# A nanobody against a MalT-like TPR domain

The surface our nanobody covered had two parts: an extended stretch at the target's N terminus, and a neighbouring face of helices bearing aromatic, aliphatic and polar side chains. The target was a MalT-like TPR region domain-containing protein from Methanosphaerula palustris. All structures and binding outcomes here were computed, and experiments might tell a different story.

Target sequence: MILQVLGDRNGVMVCLKEQERICREFGNVEGLAYSLWGQMTIFEYQGRRTEASHTIEEALSLATKGDYTPLKAEIREMKEQFWL

Starting nanobody: QVQLQESGGGLVQAGGSLRLSCAASGRISSNFAMGWFRQAPGKEREFVTAISWSDGSTNYADSVKGRFTISRDNAKNTAYLQMNSLKPEDTAVYYCAGFYILRGLGILLPYYWGQGTQVTVSS

Predicted starting complex, target first:
């Protein structure tokens, strides 16, 4: 998979919201958790801590319910990094 | 918070080599990448290279492929950029960057920035 570097945070958020919409529509719980995790990083960059906290807590809940251990561990690390 | 401490850089003749280092403080998640951008006077900052912290996969801008090599030392939380066959057009301020990998999208999101290190390649 070729990774693309994108620094336009508004454009990235649009992509993340579309990813969220598709994942909810098709029941892709792991993909949904990844999209929410990405959104949290954007909210944190913008100083929107309440939104970041709510978003990461939903992502953690989804990763826990789906037993996605590597993702769950990453989410916990990010919470610690951002004091959420 | 992740903070990036850069080292290396300087003046070198065309055809020469330099090695840049970037040490990250704090805990590095598996969804992290490190790399470099560069900015020449009057130009926009451009991506140079990145390396994924989890699996070591790399990305290179076309302009540096075959000449630059990025590597990592996870124990030291440090990335290294070996720059060989340097050309005057490589002259720029090189900025270490920390990225988050947005897996569902295949995107590296630059989030943390170092202070910048001048690299000057004389003809």
């Amino acid at each position: 998979m070729i990774l693309q570097v994108l620094g336009d945070r508004n454009g990235v958020m649009v992509c993340l919201k579309e990813q969220e919409r598709i994942c909810r529509e098709f029941g892709n719980v792991e993909g949904l958790a990844y999209s929410l995790w990405g959104q949290m990083t954007i909210f944190e960059y913008q100083g929107r801590r309440t939104e970041a906290s709510h978003t990461i807590e939903e992502a953690l809940s989804l990763a826990t319910k789906g037993d996605y251990t590597p993702l769950k561990a990453e989410i916990r690390e990010m919470k610690e990094q951002f004091w959420l | 918070q992740v903070q990036l401490q850069e080292s290396g850089g300087g003046l070198v003749q065309a055809g020469g080599s330099l090695r840049l280092s970037c040490a990250a403080s704090g805990r590095i998640s598996s969804n992290f990448a490190m790399g470099w951008f560069r900015q020449a006077p009057g130009k926009e900052r451009e991506f140079v290279t990145a390396i994924s912290w989890s699996d070591g996969s790399t990305n290179y801008a076309d302009s540096v492929k075959g000449r630059f090599t990025i590597s990592r030392d996870n124990a030291k939380n440090t990335a290294y950029l070996q720059m060989n066959s340097l050309k005057p057009e490589d002259t720029a301020v090189y900025y270490c960057a920390g990225f988050y990998i947005l897996r569902g999208l295949g995107i590296l999101l630059p989030y943390y920035w170092g202070q910048g290190t001048q690299v000057t390649v004389s003809s």

Numbering runs sequentially along each chain, without an antibody scheme. Every mutation was in the binder, and each mutant was built on the best design so far and compared with it.

## 1. N31K

We began in CDR1, where Asn31 rested against the target's Trp37. With N31K, binding was predicted to weaken sharply. The mutant could not be placed reliably; perhaps a long, charged lysine fitted poorly here.

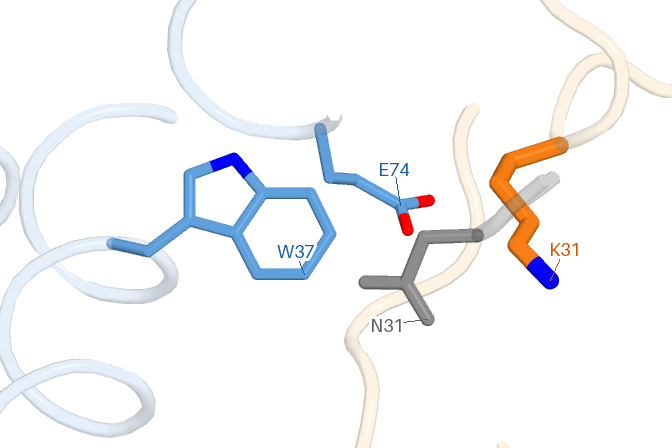
N31K near target Trp37 and Glu74, with the old side chain gray, the new orange and the target blue. The close-ups each come from a single predicted structure, whose polar contacts are dashed; the text follows the consensus of the predictions, so the two can differ.

## 2. D55F

Asp55, in CDR2, had no lasting contact with the target. The predicted interface with D55F was about as good as before. Phenylalanine found no partner either, probably lying too far away, though the binder's Ser30 gained a hydrogen bond to target Glu77. We kept the starting design.

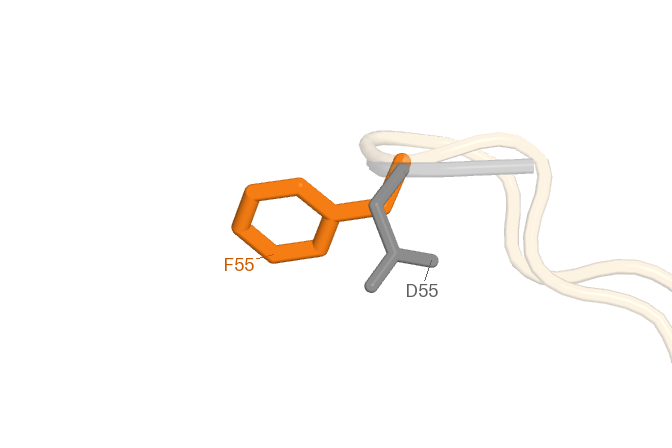
D55F, with no target residue close enough to show.

## 3. S29F, L102N and L109I

In CDR1, Ser29 lay against target Glu77; in CDR3, Leu102 met Trp37, and Leu109 met Arg9 and Ile42. This mutant was expected to bind better, and became the best design so far.

Phe29 covered target Glu77 and Gln81. Asn102 lay against Tyr34 and Trp37 and hydrogen-bonded to the Tyr34 backbone, while Ile109 only grazed Val12, Gly38, Thr41 and Ile42. Added surface and a well-placed amide may have outweighed losses elsewhere, including binder Tyr100's hydrogen bond to Gln81, but no mutation could be credited alone.

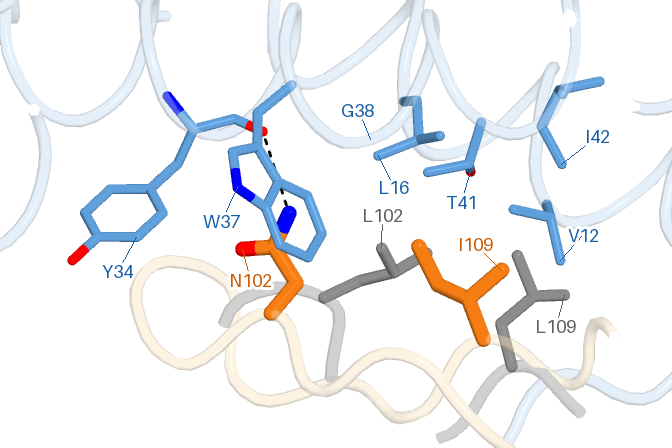
L102N and L109I among target Val12, Tyr34, Trp37, Gly38 and Ile42.

## 4. Y100N, L105G and Y111L

Now consider CDR3. Tyr100 covered target Trp37, Thr41, Met78 and Phe82, and Leu105 touched Gln19, Tyr34 and Ser35. Tyr111 sat against Thr41, Tyr45 and Phe82, with hydrogen bonds to Arg9 and the Tyr45 backbone. With these mutations, predicted binding fell steeply. No dependable complex emerged, plausibly because shrinking all three side chains removed too much buried surface.

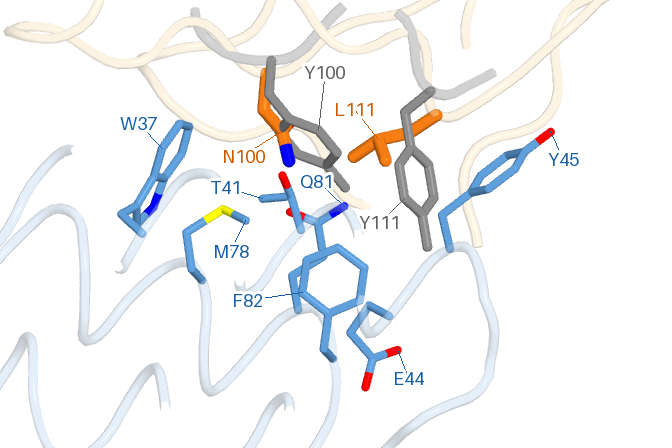
Y111L and Y100N facing target Trp37, Thr41, Tyr45, Met78 and Phe82.

## 5. Y111Q

Here only Tyr111 changed, the ring beside target Thr41, Tyr45 and Phe82. The modelled interface was far worse, and the binder's position became uncertain. Glutamine can form hydrogen bonds, but probably could not replace the ring's broad face or the hydroxyl's reach.

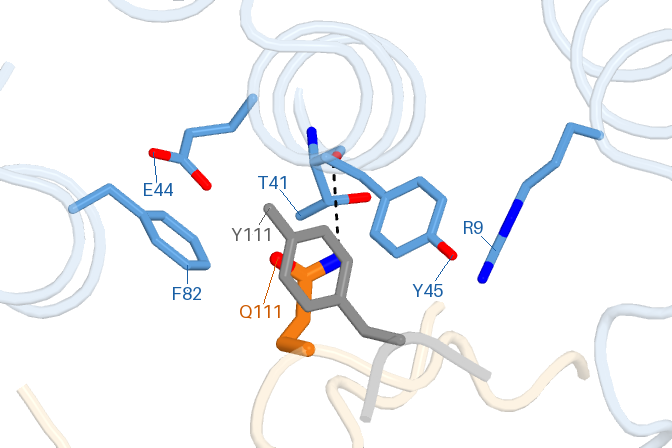
Y111Q beside target Thr41, Tyr45 and Phe82.

## 6. I28T, P110D and Y111F

Ile28 brushed target Glu77, Pro110 leaned on Leu6, and Tyr111 occupied its site by Tyr45. The mutant was predicted to bind much worse, with no trustworthy arrangement. Phenylalanine lacked the hydroxyl, and aspartate replaced a rigid, nonpolar proline with a charge; either might have been responsible.

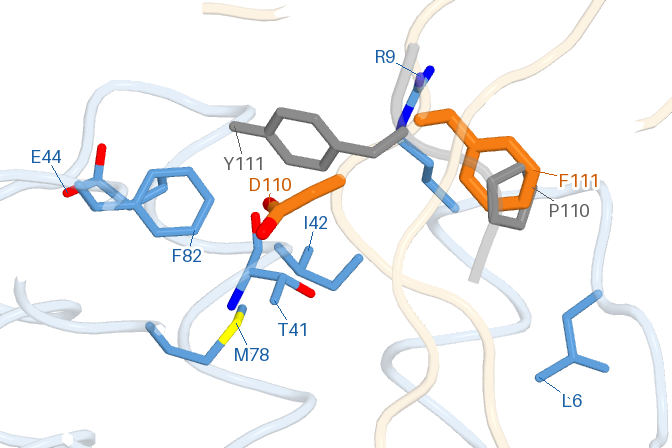
Y111F and P110D, laid onto the earlier design's pose, near target Leu6, Arg9, Thr41 and Phe82.

## 7. Y100F, R103P and I109L

Tyr100 spanned the target patch from Trp37 to Phe82, Arg103 touched Met1, and Ile109 skimmed the area around Gly38. Binding was expected to weaken greatly.

The binder shifted: Phe100 now met target Tyr34 and Trp37, Pro103 met Tyr34, and Leu109 met Gly38. CDR1 lost its bonds to Glu77 and Glu80, despite gains elsewhere. Proline may have reshaped CDR3, though its effect was not isolated.

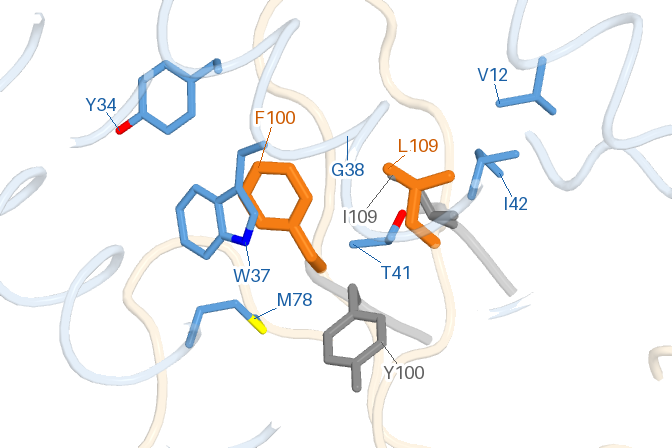
Y100F and I109L near target Tyr34, Trp37, Gly38 and Met78.

## 8. N31K

We met N31K again, with Asn31 now lying against target Glu74. The predicted interface was far poorer. Lysine still touched Glu74 but formed no salt bridge, and binder Phe29 picked up Met78. These contacts did not explain the drop.

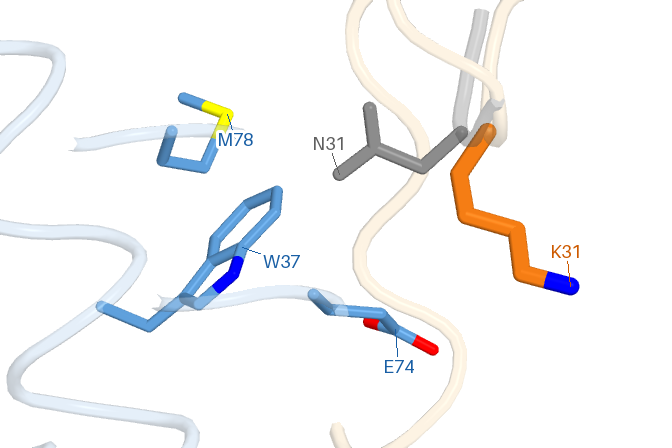
N31K near target Trp37, Glu74 and Met78.

## 9. R27Q, I28H and I107H

Arg27 formed a salt bridge with target Glu80, Ile28 lightly touched Glu77, and Ile107 rested on Gln4. The model had this mutant binding much worse. Gln27 lost steady contact, His28 grazed Glu77 and Gln81, and His107 met Gln4 and Leu6. Losing the bridge without a replacement, or setting a polar ring against leucine, may have been costly.

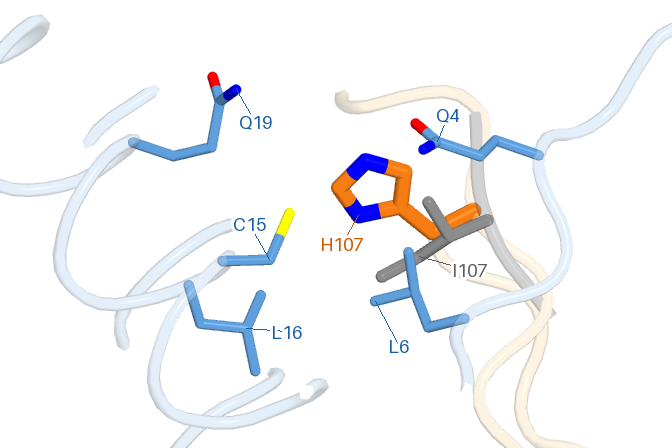
I107H near target Gln4, Leu6 and Leu16.

## 10. N102R

Asn102 nestled against target Tyr34 and Trp37, bonded to the Tyr34 backbone. With arginine there, predicted binding weakened severely and no convincing complex formed. A site that had accommodated leucine and asparagine was probably too tight for a long, charged side chain.

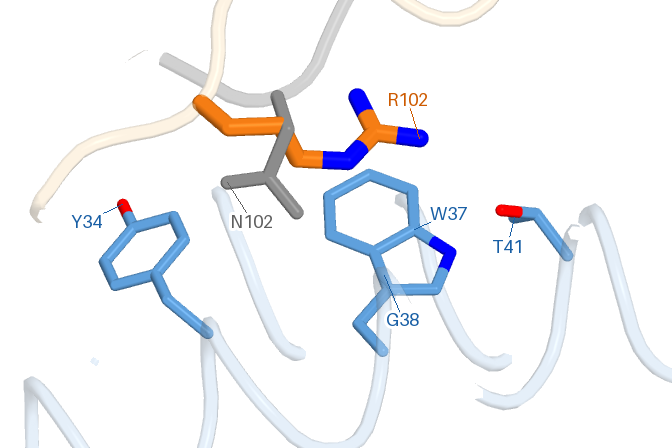
N102R beside target Tyr34, Trp37 and Gly38.

## 11. S30Y, N102I and L108F

Ser30 hydrogen-bonded to target Glu77, and Asn102 to Tyr34. Leu108 lay against Leu3 and Val5 while pairing its backbone with Gln4. The computed interface was far worse, leaving the docking unresolved. Isoleucine could not make the amide's hydrogen bond, and the new rings may have crowded their sites; we could not separate these effects.

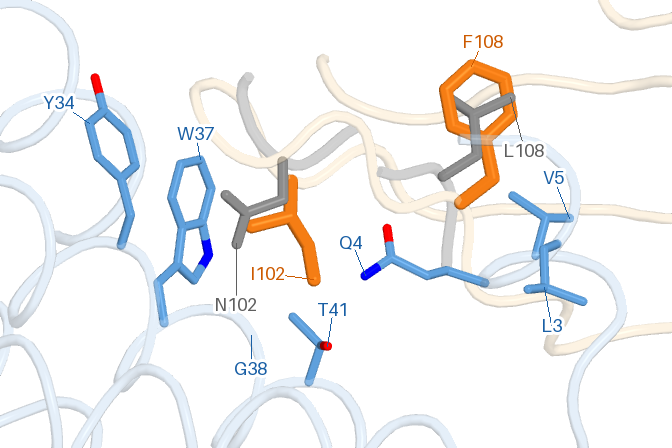
L108F and N102I near target Leu3, Val5, Tyr34 and Trp37.

## 12. R27H, S52D and Y100F

Arg27 paired with target Glu80, Ser52 in CDR2 had no steady partner, and Tyr100 covered Trp37, Thr41, Met78 and Phe82. This mutant was predicted to bind better, and became the best design so far.

His27 settled against target Gln81, hydrogen-bonding through its own backbone, and Phe29 reached Met78. Asp52 remained unengaged. Phe100 kept the tyrosine's contacts, so this largely nonpolar patch apparently needed no hydroxyl, and Y100F alone probably did not explain mutant 7. Credit again belonged to the combination.

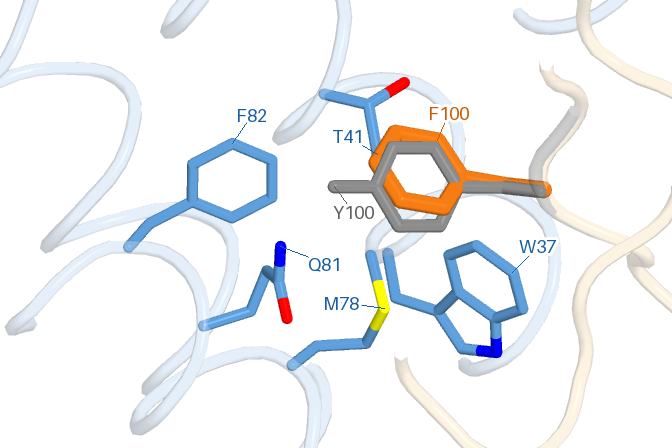
Y100F against target Trp37, Thr41, Met78 and Phe82.

## 13. G106Y

Gly106, in CDR3, paired backbone to backbone with target Gln4. With tyrosine there, binding was expected to stay about the same. The pairing survived, and the ring touched Met1 and Leu3, perhaps too exposed a spot to reward it. Glycine stayed.

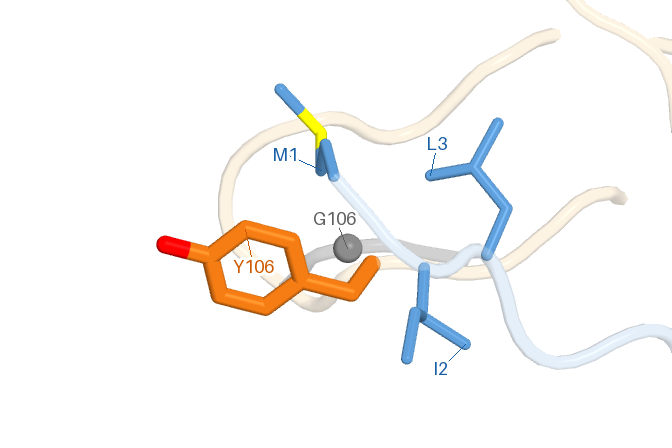
G106Y beside target Met1, Ile2 and Leu3.

## 14. W53L

Trp53, in CDR2, made no sustained contact with the target. The predicted interface with W53L was better, making this the best design so far. Leucine made no steady contact either, so any benefit was presumably indirect, perhaps through the shape of neighbouring loops.

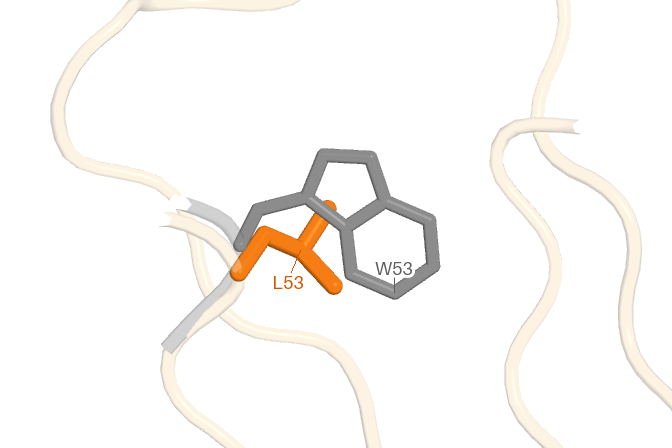
W53L, with no target residue within drawing range.

## 15. G106R, I109V and Y112F

Gly106 paired with target Gln4, Ile109 sat against Val12 and Gly38, and Tyr112 hydrogen-bonded to Gln81. The mutant was modelled as binding much worse.

Arg106 kept the pairing and added contacts with target Met1, Ile2 and Leu3. Val109 made only glancing contact, Phe112 disengaged, and binder His27 traded its bond to Gln81 for one to Glu77. Looser packing and the lost bonds to Gln81 may have outweighed the gains.

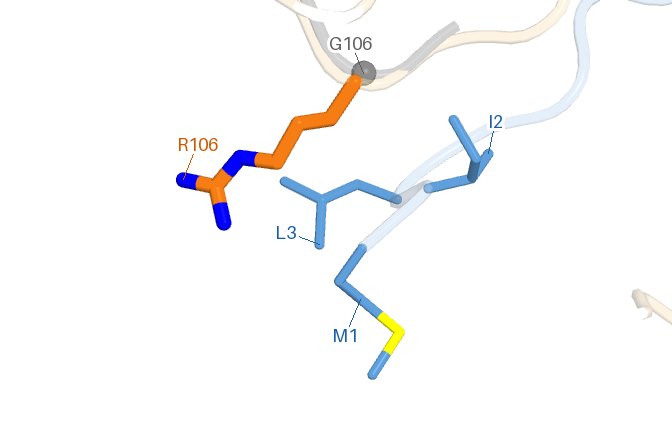
G106R beside target Met1, Ile2 and Leu3.

## 16. P110W, Y111S and Y112F

Pro110 touched target Leu6 and hydrogen-bonded through its backbone to Arg9, Tyr111 lay by Tyr45 and Phe82, and Tyr112 bonded to Gln81. Predicted binding dropped heavily, with no credible placement. Losing the ring at 111 might have sufficed, as with Y111Q, though bulky tryptophan could also have distorted the loop.

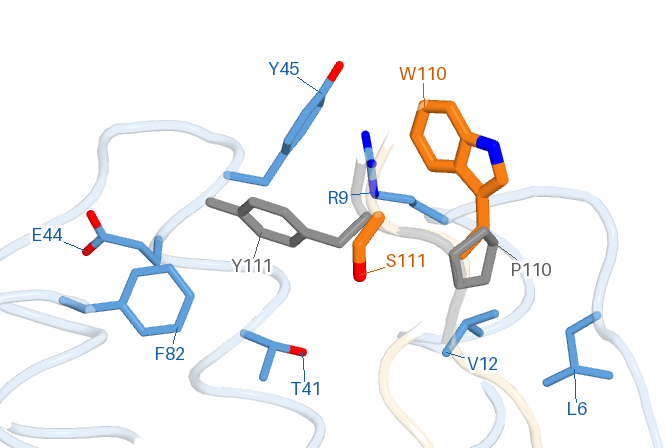
P110W and Y111S near target Leu6, Arg9, Tyr45 and Phe82.

## What this target wants

Mutant 14 was the best overall, carrying R27H, S29F, S52D, W53L, Y100F, L102N and L109I. It was predicted to bind far better than the start, with moderate confidence in its modelled interface.

Final nanobody: QVQLQESGGGLVQAGGSLRLSCAASGHIFSNFAMGWFRQAPGKEREFVTAIDLSDGSTNYADSVKGRFTISRDNAKNTAYLQMNSLKPEDTAVYYCAGFFINRGLGILIPYYWGQGTQVTVSS

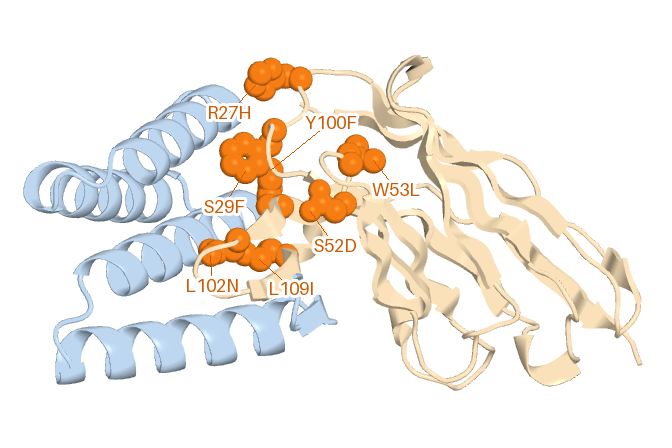
The final complex, with the target pale blue, the binder pale orange and the changed side chains as orange spheres.

The predictions favored a CDR3 engaging both parts of the surface. Binder Gly106 and Leu108 paired their backbones with target Gln4, while Leu108 and Pro110 supplied nonpolar contacts along that strand. On the helices, the favored side chains were an aromatic ring at 100 over Trp37 and Met78, a compact amide at 102 by Tyr34, aliphatic groups at 105 and 109, and tyrosines at 111 and 112. Tyr111 had direct support from a single mutation; most other preferences were inferred from combinations.

In CDR1, the predictions favored His27 by target Gln81, Phe29 against Glu74, Glu77 and Met78, and small polar residues at 30 and 31 bonding to the glutamates. In CDR2, they preferred leucine to tryptophan at 53, and Asp52 ended up touching target Met1. Extra rings at 55 or 106 brought no predicted benefit. The changes to avoid, in these models, were lysine at 31, arginine at 102 and giving up the tyrosine at 111.